Designing a minibinder against a DUF1844 domain-containing protein

The target is a DUF1844 domain-containing protein from Myxococcota.

Target sequence: MSNDDDRDIDETGLAPLPGAEATAPIDFTTFILSMSTSCMIQLGEIRDPEGRTAIDLESARHTIEILQMLDRKTEGNLSGEEDRMLAHVIADLRERYLAKHRGR

Starting binder sequence: MSEAERALRLAMESHVRIHRAVREEGGDEEARRFARRIAAAMAHNAAFFGLYPDADEEGLLEIFREVLGELLDEEEVEEHAERFRRALRRRR

Structure prediction before any mutation:
Amino acid sequence: MSNDDDRDIDETGLAPLPGAEATAPIDFTTFILSMSTSCMIQLGEIRDPEGRTAIDLESARHTIEILQMLDRKTEGNLSGEEDRMLAHVIADLRERYLAKHRGR
Amino acid sequence: MSEAERALRLAMESHVRIHRAVREEGGDEEARRFARRIAAAMAHNAAFFGLYPDADEEGLLEIFREVLGELLDEEEVEEHAERFRRALRRRR
């Protein structure tokens, strides 16, 4: 038995799904940054793959609310690093949302 | 510069602003970990959200290396650049 057996089980006690790619597993911060990019698309900061950009403030607001909900649901369960990162992501997106709301 | 190249730069630069705050609050080691997650997020978006379809792959990689190179050393940047290249080719 190799020393790698413990590496194959995460803290939840679940083995990784078969067929995992060679890329690093997703983690909380990577997921949050991925959602942040989606929110920037909704705000018209980035064009979607089809080249269309419709400023969709309602969807952007909902995405920010999801992140805020995740912040509440993960309270007490994030590392200090993760908690600070999430706070900064939410603050940045809120600032961008407010700027778009004011500038139409 | 193509729209895809502009979009990649804007997304990465947005995260770099947060990296700056992370470094000020948590130090260089925490900031390096965050930079690696920026790289991972860009690859994830490319592979699974269909961002940057059919864009000039080398142009995108040039931007990726440029921005990430401000945050990580060259060897590590190249490791992440290869992952990003594979993600671009995997796109849904």
């Amino acid at each position: 038995m190799s020393n790698d057996d413990d590496r194959d089980i995460d803290e939840t006690g679940l083995a990784p799904l078969p067929g995992a790619e060679a890329t690093a597993p997703i983690d909380f911060t990577t997921f949050i940054l991925s959602m942040s990019t989606s929110c920037m698309i909704q705000l018209g900061e980035i064009r979607d793959p089809e080249g269309r950009t419709a400023i969709d403030l309602e969807s952007a607001r909902h995405t920010i609310e999801i992140l805020q909900m995740l912040d509440r649901k993960t309270e007490g369960n994030l590392s200090g690093e993760e908690d600070r990162m999430l706070a900064h992501v939410i603050a940045d997106l809120r600032e961008r949302y407010l700027a778009k709301h004011r500038g139409r | 510069m193509s729209e895809a190249e502009r979009a990649l730069r804007l997304a990465m630069e947005s995260h770099v602003r947060i990296h700056r705050a992370v470094r000020e609050e948590g130090g260089d080691e925490e900031a390096r970990r965050f930079a690696r997650r920026i790289a991972a997020a860009m690859a994830h978006n490319a592979a699974f959200f269909g961002l940057y379809p059919d864009a000039d792959e080398e142009g995108l990689l040039e931007i990726f290396r440029e921005v990430l190179g401000e945050l990580l050393d060259e060897e590590e940047v190249e490791e992440h650049a290869e992952r990003f290249r594979r993600a671009l080719r995997r796109r849904r």

Every structure and binding outcome described here is a computed prediction, not a measurement.

1. Q: What happens when the binder's His19 is changed to Tyr and its Tyr52 to Phe? A: The pair is predicted to be beneficial, and this mutant becomes the parent, the design that later mutants are built on and compared with until one improves on it. Neither position keeps a steady contact with the target before or after, so the contacts do not explain the gain.

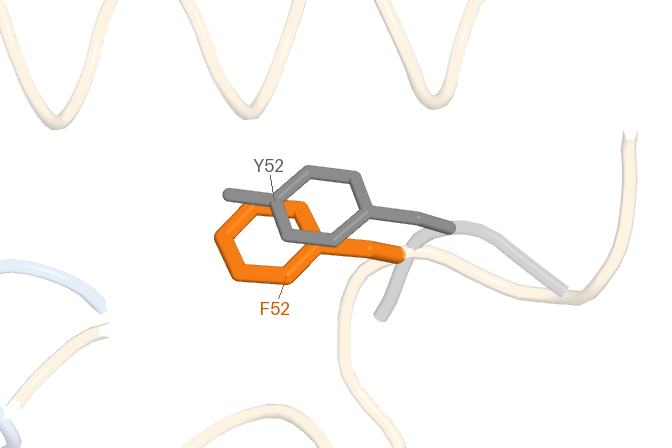
Tyr52 to Phe, with the old side chain gray and the new one orange; target residues, blue in close-ups, are too distant to be drawn here. Dashes in these pictures mark polar contacts in a single prediction; the text follows the consensus of the predictions, so the two can differ.

2. Q: How does the binder fare with His15 to Ala and Phe34 to Tyr? A: The prediction is strongly deleterious, so the parent stays. In the parent, His15 on helix 1 rests against target Leu33 and hydrogen-bonds to target Thr37, while Phe34 on helix 2 lies against target Thr29, Leu33 and Met85. The mutant cannot be placed reliably on the target. Removing one ring and adding a hydroxyl to the other may both disturb this largely nonpolar patch.

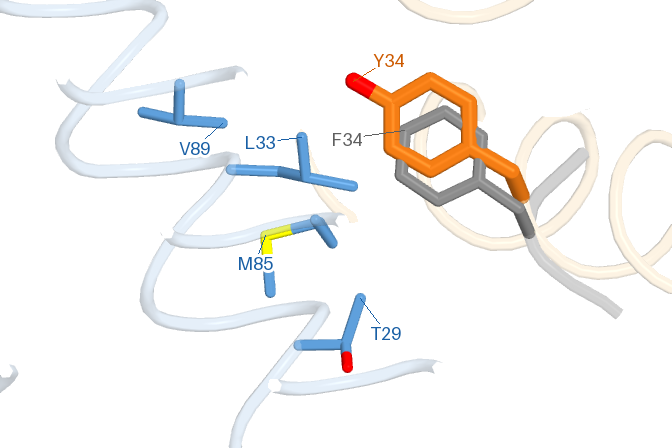
Phe34 to Tyr, with target Thr29, Leu33, Met85 and Val89.

3. Q: What follows from Glu3 to Ser, Arg17 to His, Met42 to His and Arg90 to Ser? A: Together they are predicted to be deleterious and are not kept. Helix 1 loses its salt bridges from Glu3 to target Arg47 and from Arg17 to target Asp92, a plausible cause. Position 42 still only grazes target Thr37, and position 90 has no steady contact either way. Elsewhere, binder His15 shifts its hydrogen bond from target Thr37 to Ser36.

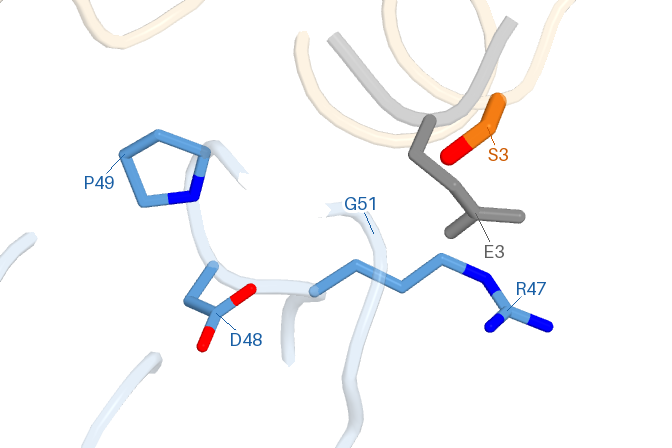
Glu3 to Ser, with target Arg47, Asp48, Pro49 and Gly51.

4. Q: What is the effect of Glu25 to His with Arg33 to Asn? A: A strongly deleterious effect is predicted, and the parent stands. Its Glu25 lies against target Arg84 and hydrogen-bonds to target His88, while its Arg33 forms a salt bridge with target Glu81. The mutant's placement is uncertain, perhaps because both replacements remove charges that complement this target helix.

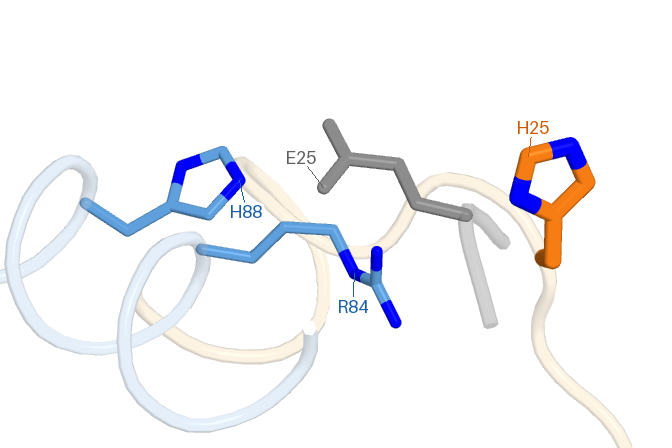
Glu25 to His, with the mutant laid onto the parent's pose beside target Arg84 and His88.

5. Q: What does Asn45 to Asp do on its own? A: It is predicted to be beneficial and is carried forward. On helix 2, Asn45 touches target Ser34 and Thr37 and hydrogen-bonds to the serine's backbone. Asp45 gives up the threonine contact and bonds to the serine's side chain. A carboxylate is a good acceptor for a hydroxyl, which may explain the gain at almost unchanged size.

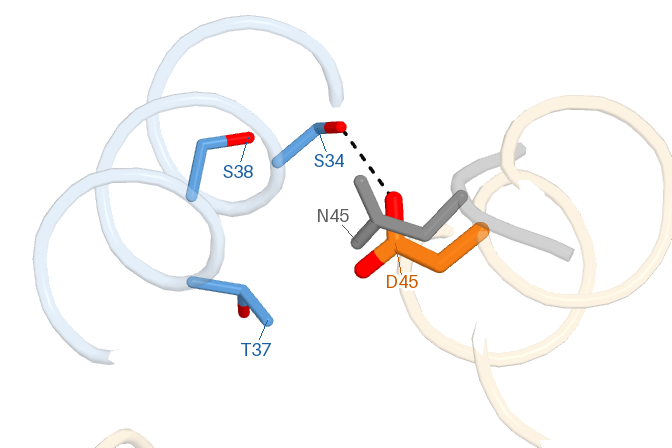
Asn45 to Asp, with target Ser34, Thr37 and Ser38.

6. Q: How does His15 to Phe fare alone? A: The replacement is predicted to be deleterious and is set aside. Phe15 keeps the contact with target Leu33 and reaches target Ser36 and Met40, but cannot hydrogen-bond to target Thr37. In this parent, that bond may be worth more than the broader packing, even though binder Ser14 gains a hydrogen bond to target Arg96.

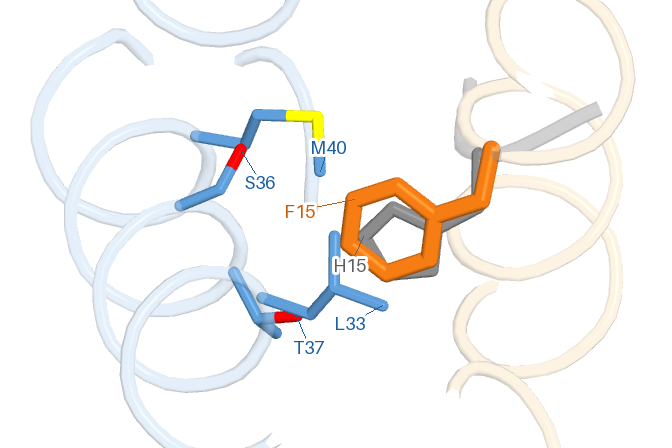
His15 to Phe, with target Leu33, Ser36, Thr37 and Met40.

7. Q: What about Ala11 to Thr, Gly26 to Asp, Gly50 to Tyr and Pro53 to Phe? A: This set is predicted to be strongly deleterious and is dropped. In the parent, Pro53 sits in a loop against target Pro49, and the other three only brush the target. No dependable complex emerges for the mutant. Glycine and proline often shape helix ends and turns, so replacing them may upset the binder's backbone.

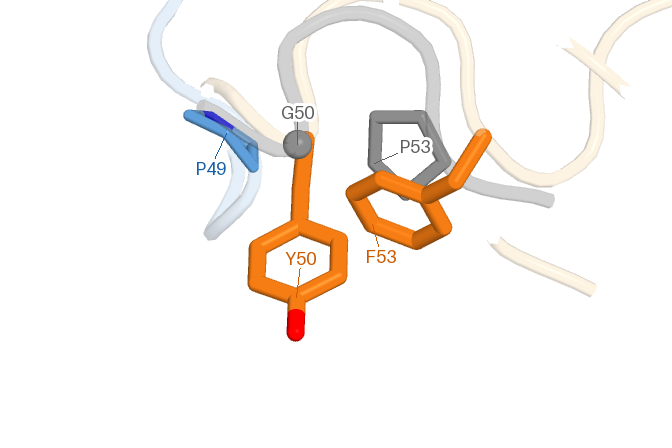
Pro53 to Phe and Gly50 to Tyr, with target Pro49.

8. Q: What comes of Glu3 to Arg, Leu10 to Phe, Ala21 to Pro and Glu30 to Lys? A: The predicted result is strongly deleterious, leaving the parent in place. There, Glu3 and Glu30 pair with target Arg47 and Arg84 respectively, Ala21 meets target His88, and Leu10 skims target Glu45 and Ile46. The mutant's contacts are too uncertain to read. Its reversed charges could repel those arginines, and proline could kink helix 1.

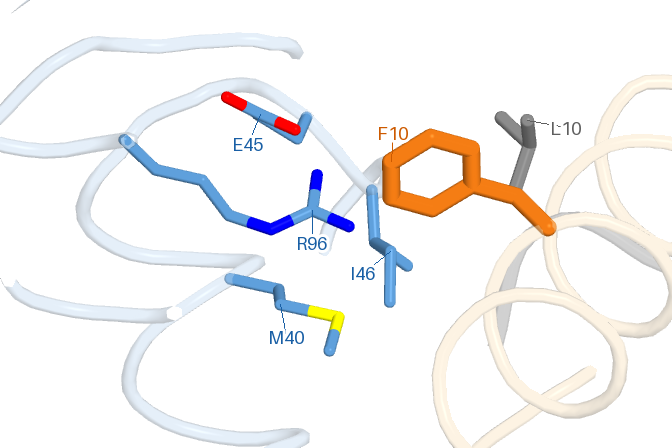
Leu10 to Phe, with target Met40, Glu45, Ile46 and Arg96.

9. Q: How do Ile38 to Val and Leu51 to His affect the design? A: They are predicted to be strongly deleterious, and neither is kept. Position 38 stays at the fringe of target Leu33. Leu51 leans on target Ile41, and His51 touches both that residue and target Thr37. These small contact changes do not explain so large a loss, though poorer packing within the binder might.

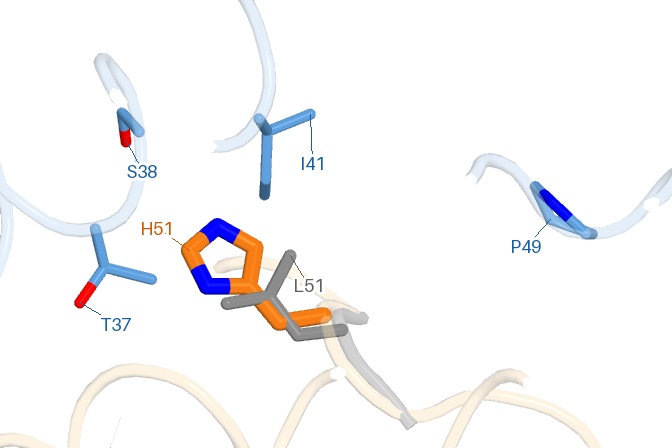
Leu51 to His, with target Thr37, Ser38, Ile41 and Pro49.

10. Q: What if His15 to Phe is paired with Gly26 to Gln? A: The pairing is predicted to be strongly deleterious and is discarded. Phe cannot supply His15's hydrogen bond to target Thr37, and the mutant has no reliable placement. Since Phe15 alone costs less, replacing Gly26, which only grazes target Arg84 from the end of helix 1, probably adds to the harm.

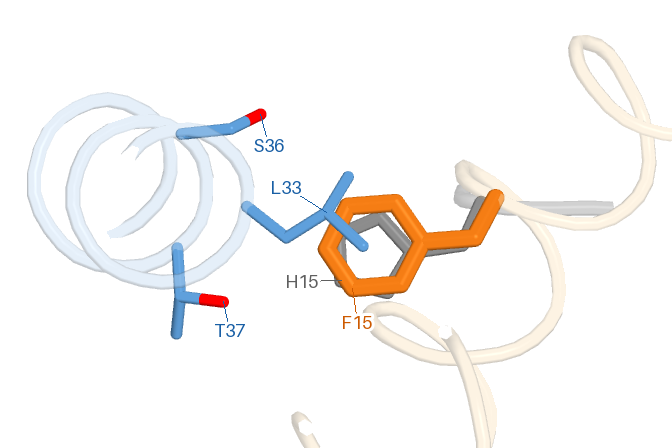
His15 to Phe, with target Leu33, Ser36 and Thr37.

11. Q: What results from Ala40 to Phe and Asp45 to Tyr? A: The outcome is predicted to be strongly deleterious, so the parent remains. Ala40 scarcely reaches target Thr30, whereas Phe40 meets target Ala24 and Pro25. Tyr45 lies against target Thr37 and Ile41 but loses the hydrogen bond to target Ser34. The new aromatic contacts apparently do not make up for what is disturbed.

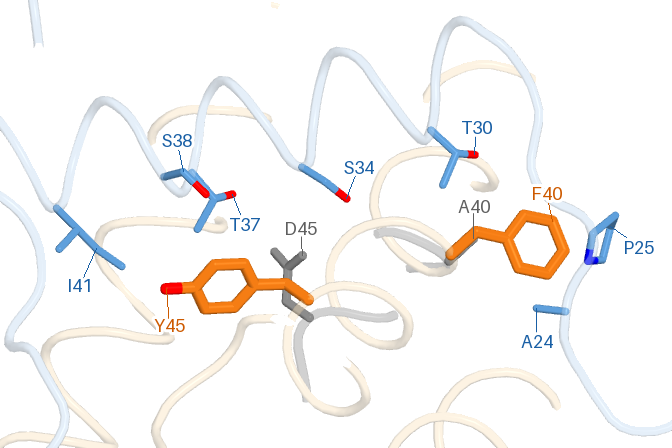
Asp45 to Tyr and Ala40 to Phe, with target residues including Ala24, Pro25, Ser34, Thr37 and Ile41.

12. Q: What does Asp45 to Met do by itself? A: It is predicted to be deleterious, and Asp45 stays. Met45 still touches target Ser34 and adds target Thr37, but the hydrogen bond is gone. This suggests that the site favors a short polar partner for the serine over extra nonpolar surface.

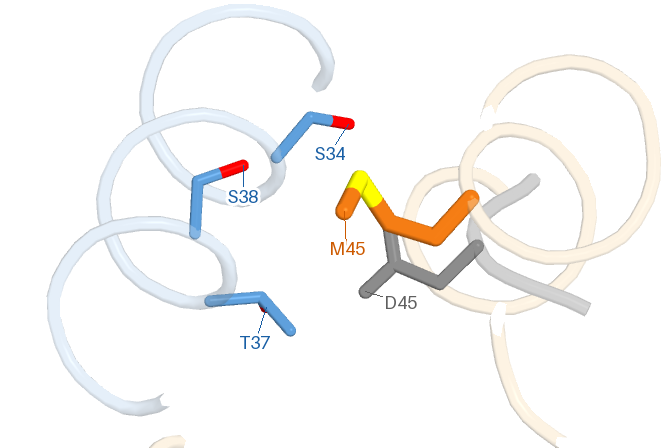
Asp45 to Met, with target Ser34, Thr37 and Ser38.

13. Q: How does a mutant with Ile18 to Leu, Glu25 to Arg, Ala40 to Arg and Asp45 to Val compare? A: The combination is predicted to be strongly deleterious and is not adopted. Leu18 keeps target His88 but loses target Val89. Arg25 gives up the hydrogen bond to target His88 and brings a positive charge beside target Arg84, while Val45 cannot bond to target Ser34. Arg40 gains a salt bridge with target Asp27, but binder Arg17 loses its own with target Asp92. Several of these losses may contribute.

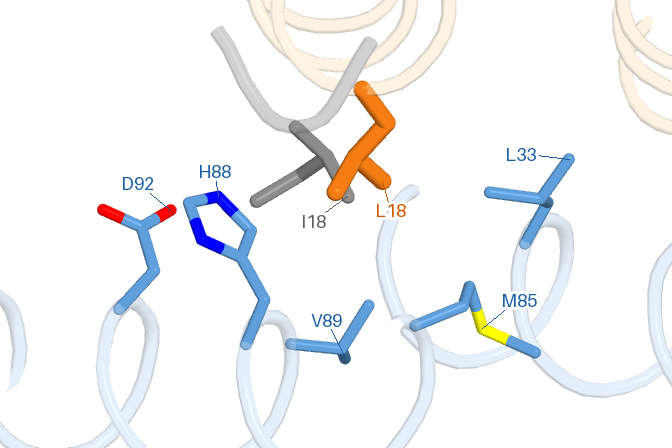
Ile18 to Leu, with target Leu33, Met85, His88, Val89 and Asp92.

14. Q: What happens with Glu3 to Ala, Ala7 to Gly, His15 to Phe and Ile38 to Val? A: The prediction is strongly deleterious, and the parent is unchanged. Ala3 touches target Arg47 without the salt bridge, and Phe15 trades the bond to target Thr37 for contact with target Ser36 and Met40. Positions 7 and 38 stay peripheral, though glycine may loosen helix 1. New hydrogen bonds from binder Ser14 to target Asp92 and Arg96 do not rescue the mutant.

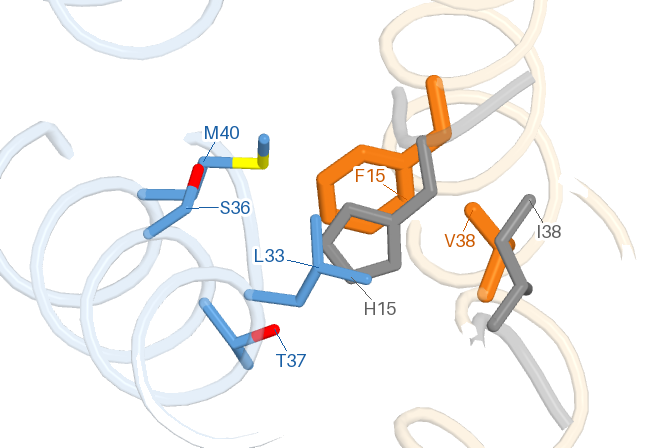
His15 to Phe and Ile38 to Val, with target Leu33, Ser36, Thr37 and Met40.

15. Q: What is the effect of Glu30 to Met with Phe49 to Tyr? A: These replacements are predicted to be strongly deleterious and are left behind. The parent's Glu30 forms a salt bridge with target Arg84, while its Phe49 lightly touches target Ser34 and Pro49. The mutant gives no trustworthy complex. Losing the charge is a possible cause, but the added hydroxyl could also matter.

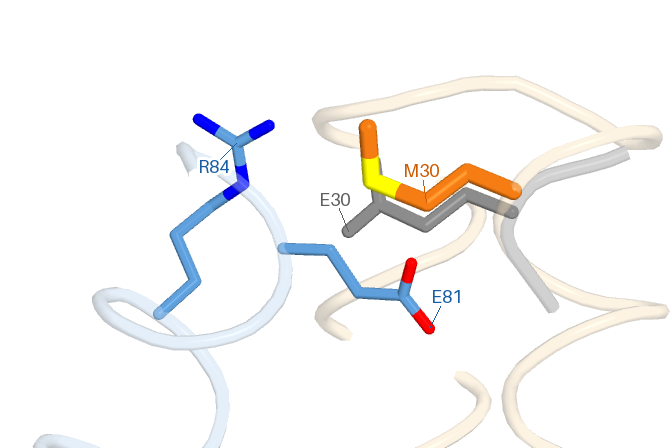
Glu30 to Met, with target Glu81 and Arg84.

16. Q: And Glu30 to Trp alone? A: This too is predicted to be strongly deleterious, so Glu30 stays. Trp30 still touches target Glu81 and removes the like-charge pairing with it, but forfeits the salt bridge with target Arg84. Binder Glu25 also loses contact with that arginine, and binder Arg17 its bridge to target Asp92. The glutamate seems to help seat the binder despite its acidic neighbor, although tryptophan's bulk may add to the cost.

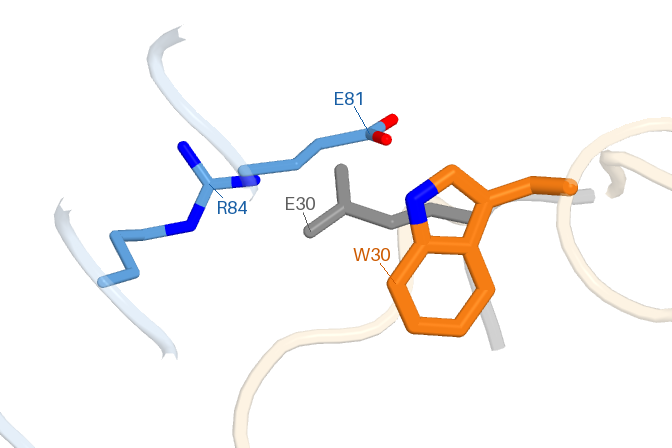
Glu30 to Trp, with target Glu81 and Arg84.

17. Q: What follows from Arg33 to Tyr and Phe34 to Tyr? A: A deleterious effect is predicted, and the parent holds. Tyr33 exchanges the salt bridge with target Glu81 for a hydrogen bond to target Thr29. Tyr34 bonds to the backbone of target Glu81 and Met85 but leaves target Leu33, and binder Arg17 loses its bridge to target Asp92. The new hydrogen bonds appear not to repay the lost packing and charge pairs.

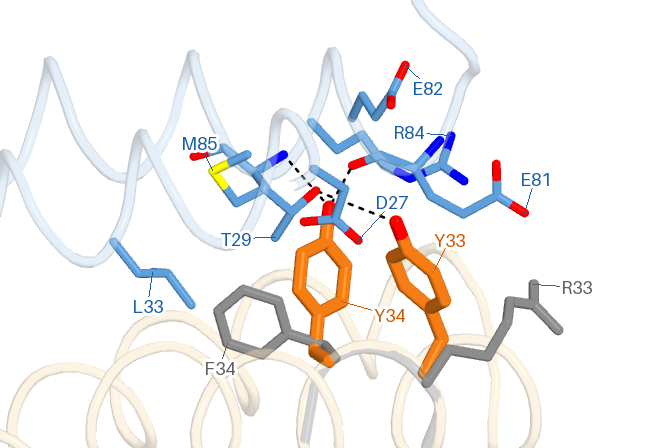
Phe34 to Tyr and Arg33 to Tyr, with target residues including Thr29, Leu33, Glu81 and Met85.

18. Q: What comes of His15 to Phe, Val22 to Leu, Phe48 to Leu and Leu51 to Arg? A: The set is predicted to be beneficial, and this mutant becomes the parent. Phe15 lies across target Leu33, Ser36 and Met40, without the bond to target Thr37. Leu22 reaches target Arg84 and Met85, where the shorter valine has no steady contact. Leu48 settles against target Ile41 and Pro49, whereas Phe48 only brushes target Thr23. Arg51 leaves target Ile41 for a salt bridge with target Glu50, and binder Phe52 now meets target Arg47, Asp48 and Pro49. Since Phe15 alone is unfavorable, the gain presumably depends on its companions, though none is tested separately.

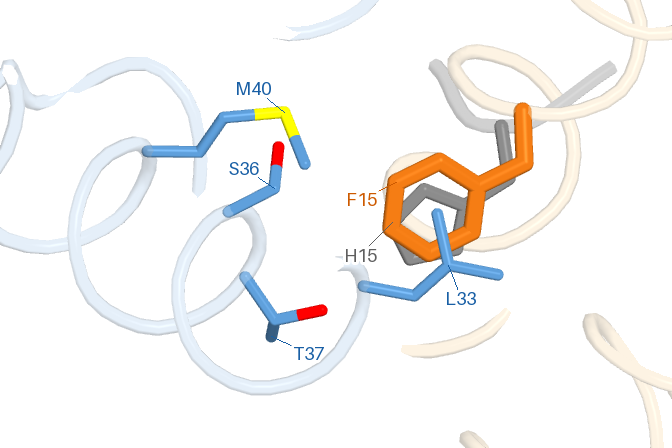
His15 to Phe, with target Leu33, Ser36, Thr37 and Met40.

19. Q: How does the binder fare with Ser14 to Gln and Arg33 to Tyr? A: The pair is predicted to be neutral, and the parent is retained. Gln14 keeps the contact with target Met40 and adds hydrogen bonds to target Ser36 and Asp92. Tyr33 loses the salt bridge with target Glu81, only skimming that residue and target Asp27. A gain and a loss may cancel, or both may matter little.

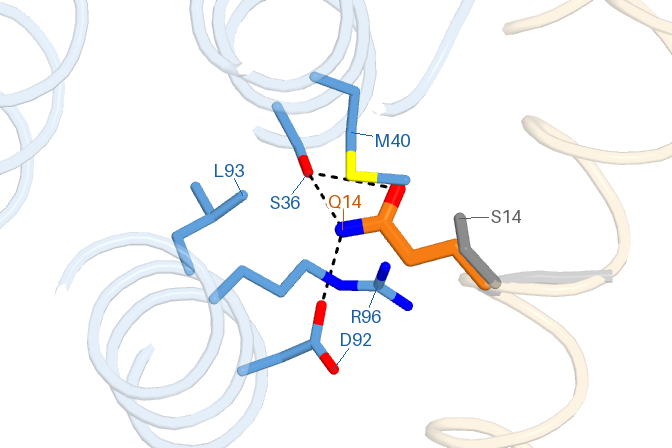
Ser14 to Gln, with target Ser36, Met40, Asp92, Leu93 and Arg96.

The best design is mutant 18, which is predicted to be far better than the start and has a confidently modelled interface. It carries His15 to Phe, His19 to Tyr, Val22 to Leu, Asn45 to Asp, Phe48 to Leu, Leu51 to Arg and Tyr52 to Phe.

Final binder sequence: MSEAERALRLAMESFVRIYRALREEGGDEEARRFARRIAAAMAHDAALFGRFPDADEEGLLEIFREVLGELLDEEEVEEHAERFRRALRRRR

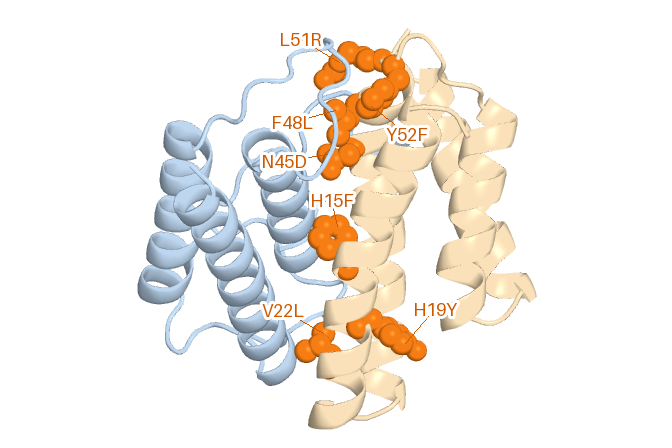
The whole final complex, with the target pale blue, the binder pale orange and side chains that differ from the start as orange spheres.

Against this target, the predictions favor a nonpolar center on the binder's first two helices: Phe15, Phe34 and Ala41 around target Leu33, Ile18 against target His88 and Val89, and Leu22 against target Met85. Binder Leu48 and Phe52 extend that surface to the loop around target Pro49. Phe15 is favored only in company with Leu22, Leu48 and Arg51; without them, histidine does better. The clearest single preference is at binder position 45, for a short hydrogen-bond acceptor, aspartate, facing target Ser34.

Around that center, the predictions favor complementary charges: binder Glu25 and especially Glu30 near target Arg84, and binder Arg17, Arg33, Arg37 and Arg51 opposite target Asp92, Glu81, Asp27 and Glu50 respectively, though Arg33 can give way to tyrosine alongside Gln14. They disfavor nonpolar or aromatic replacements at binder positions 30 and 45. On the weaker evidence of combined replacements, they also argue against tyrosine at position 34, positive charge facing the target's arginines, new proline or glycine within helix 1, and replacing the glycines near helix ends.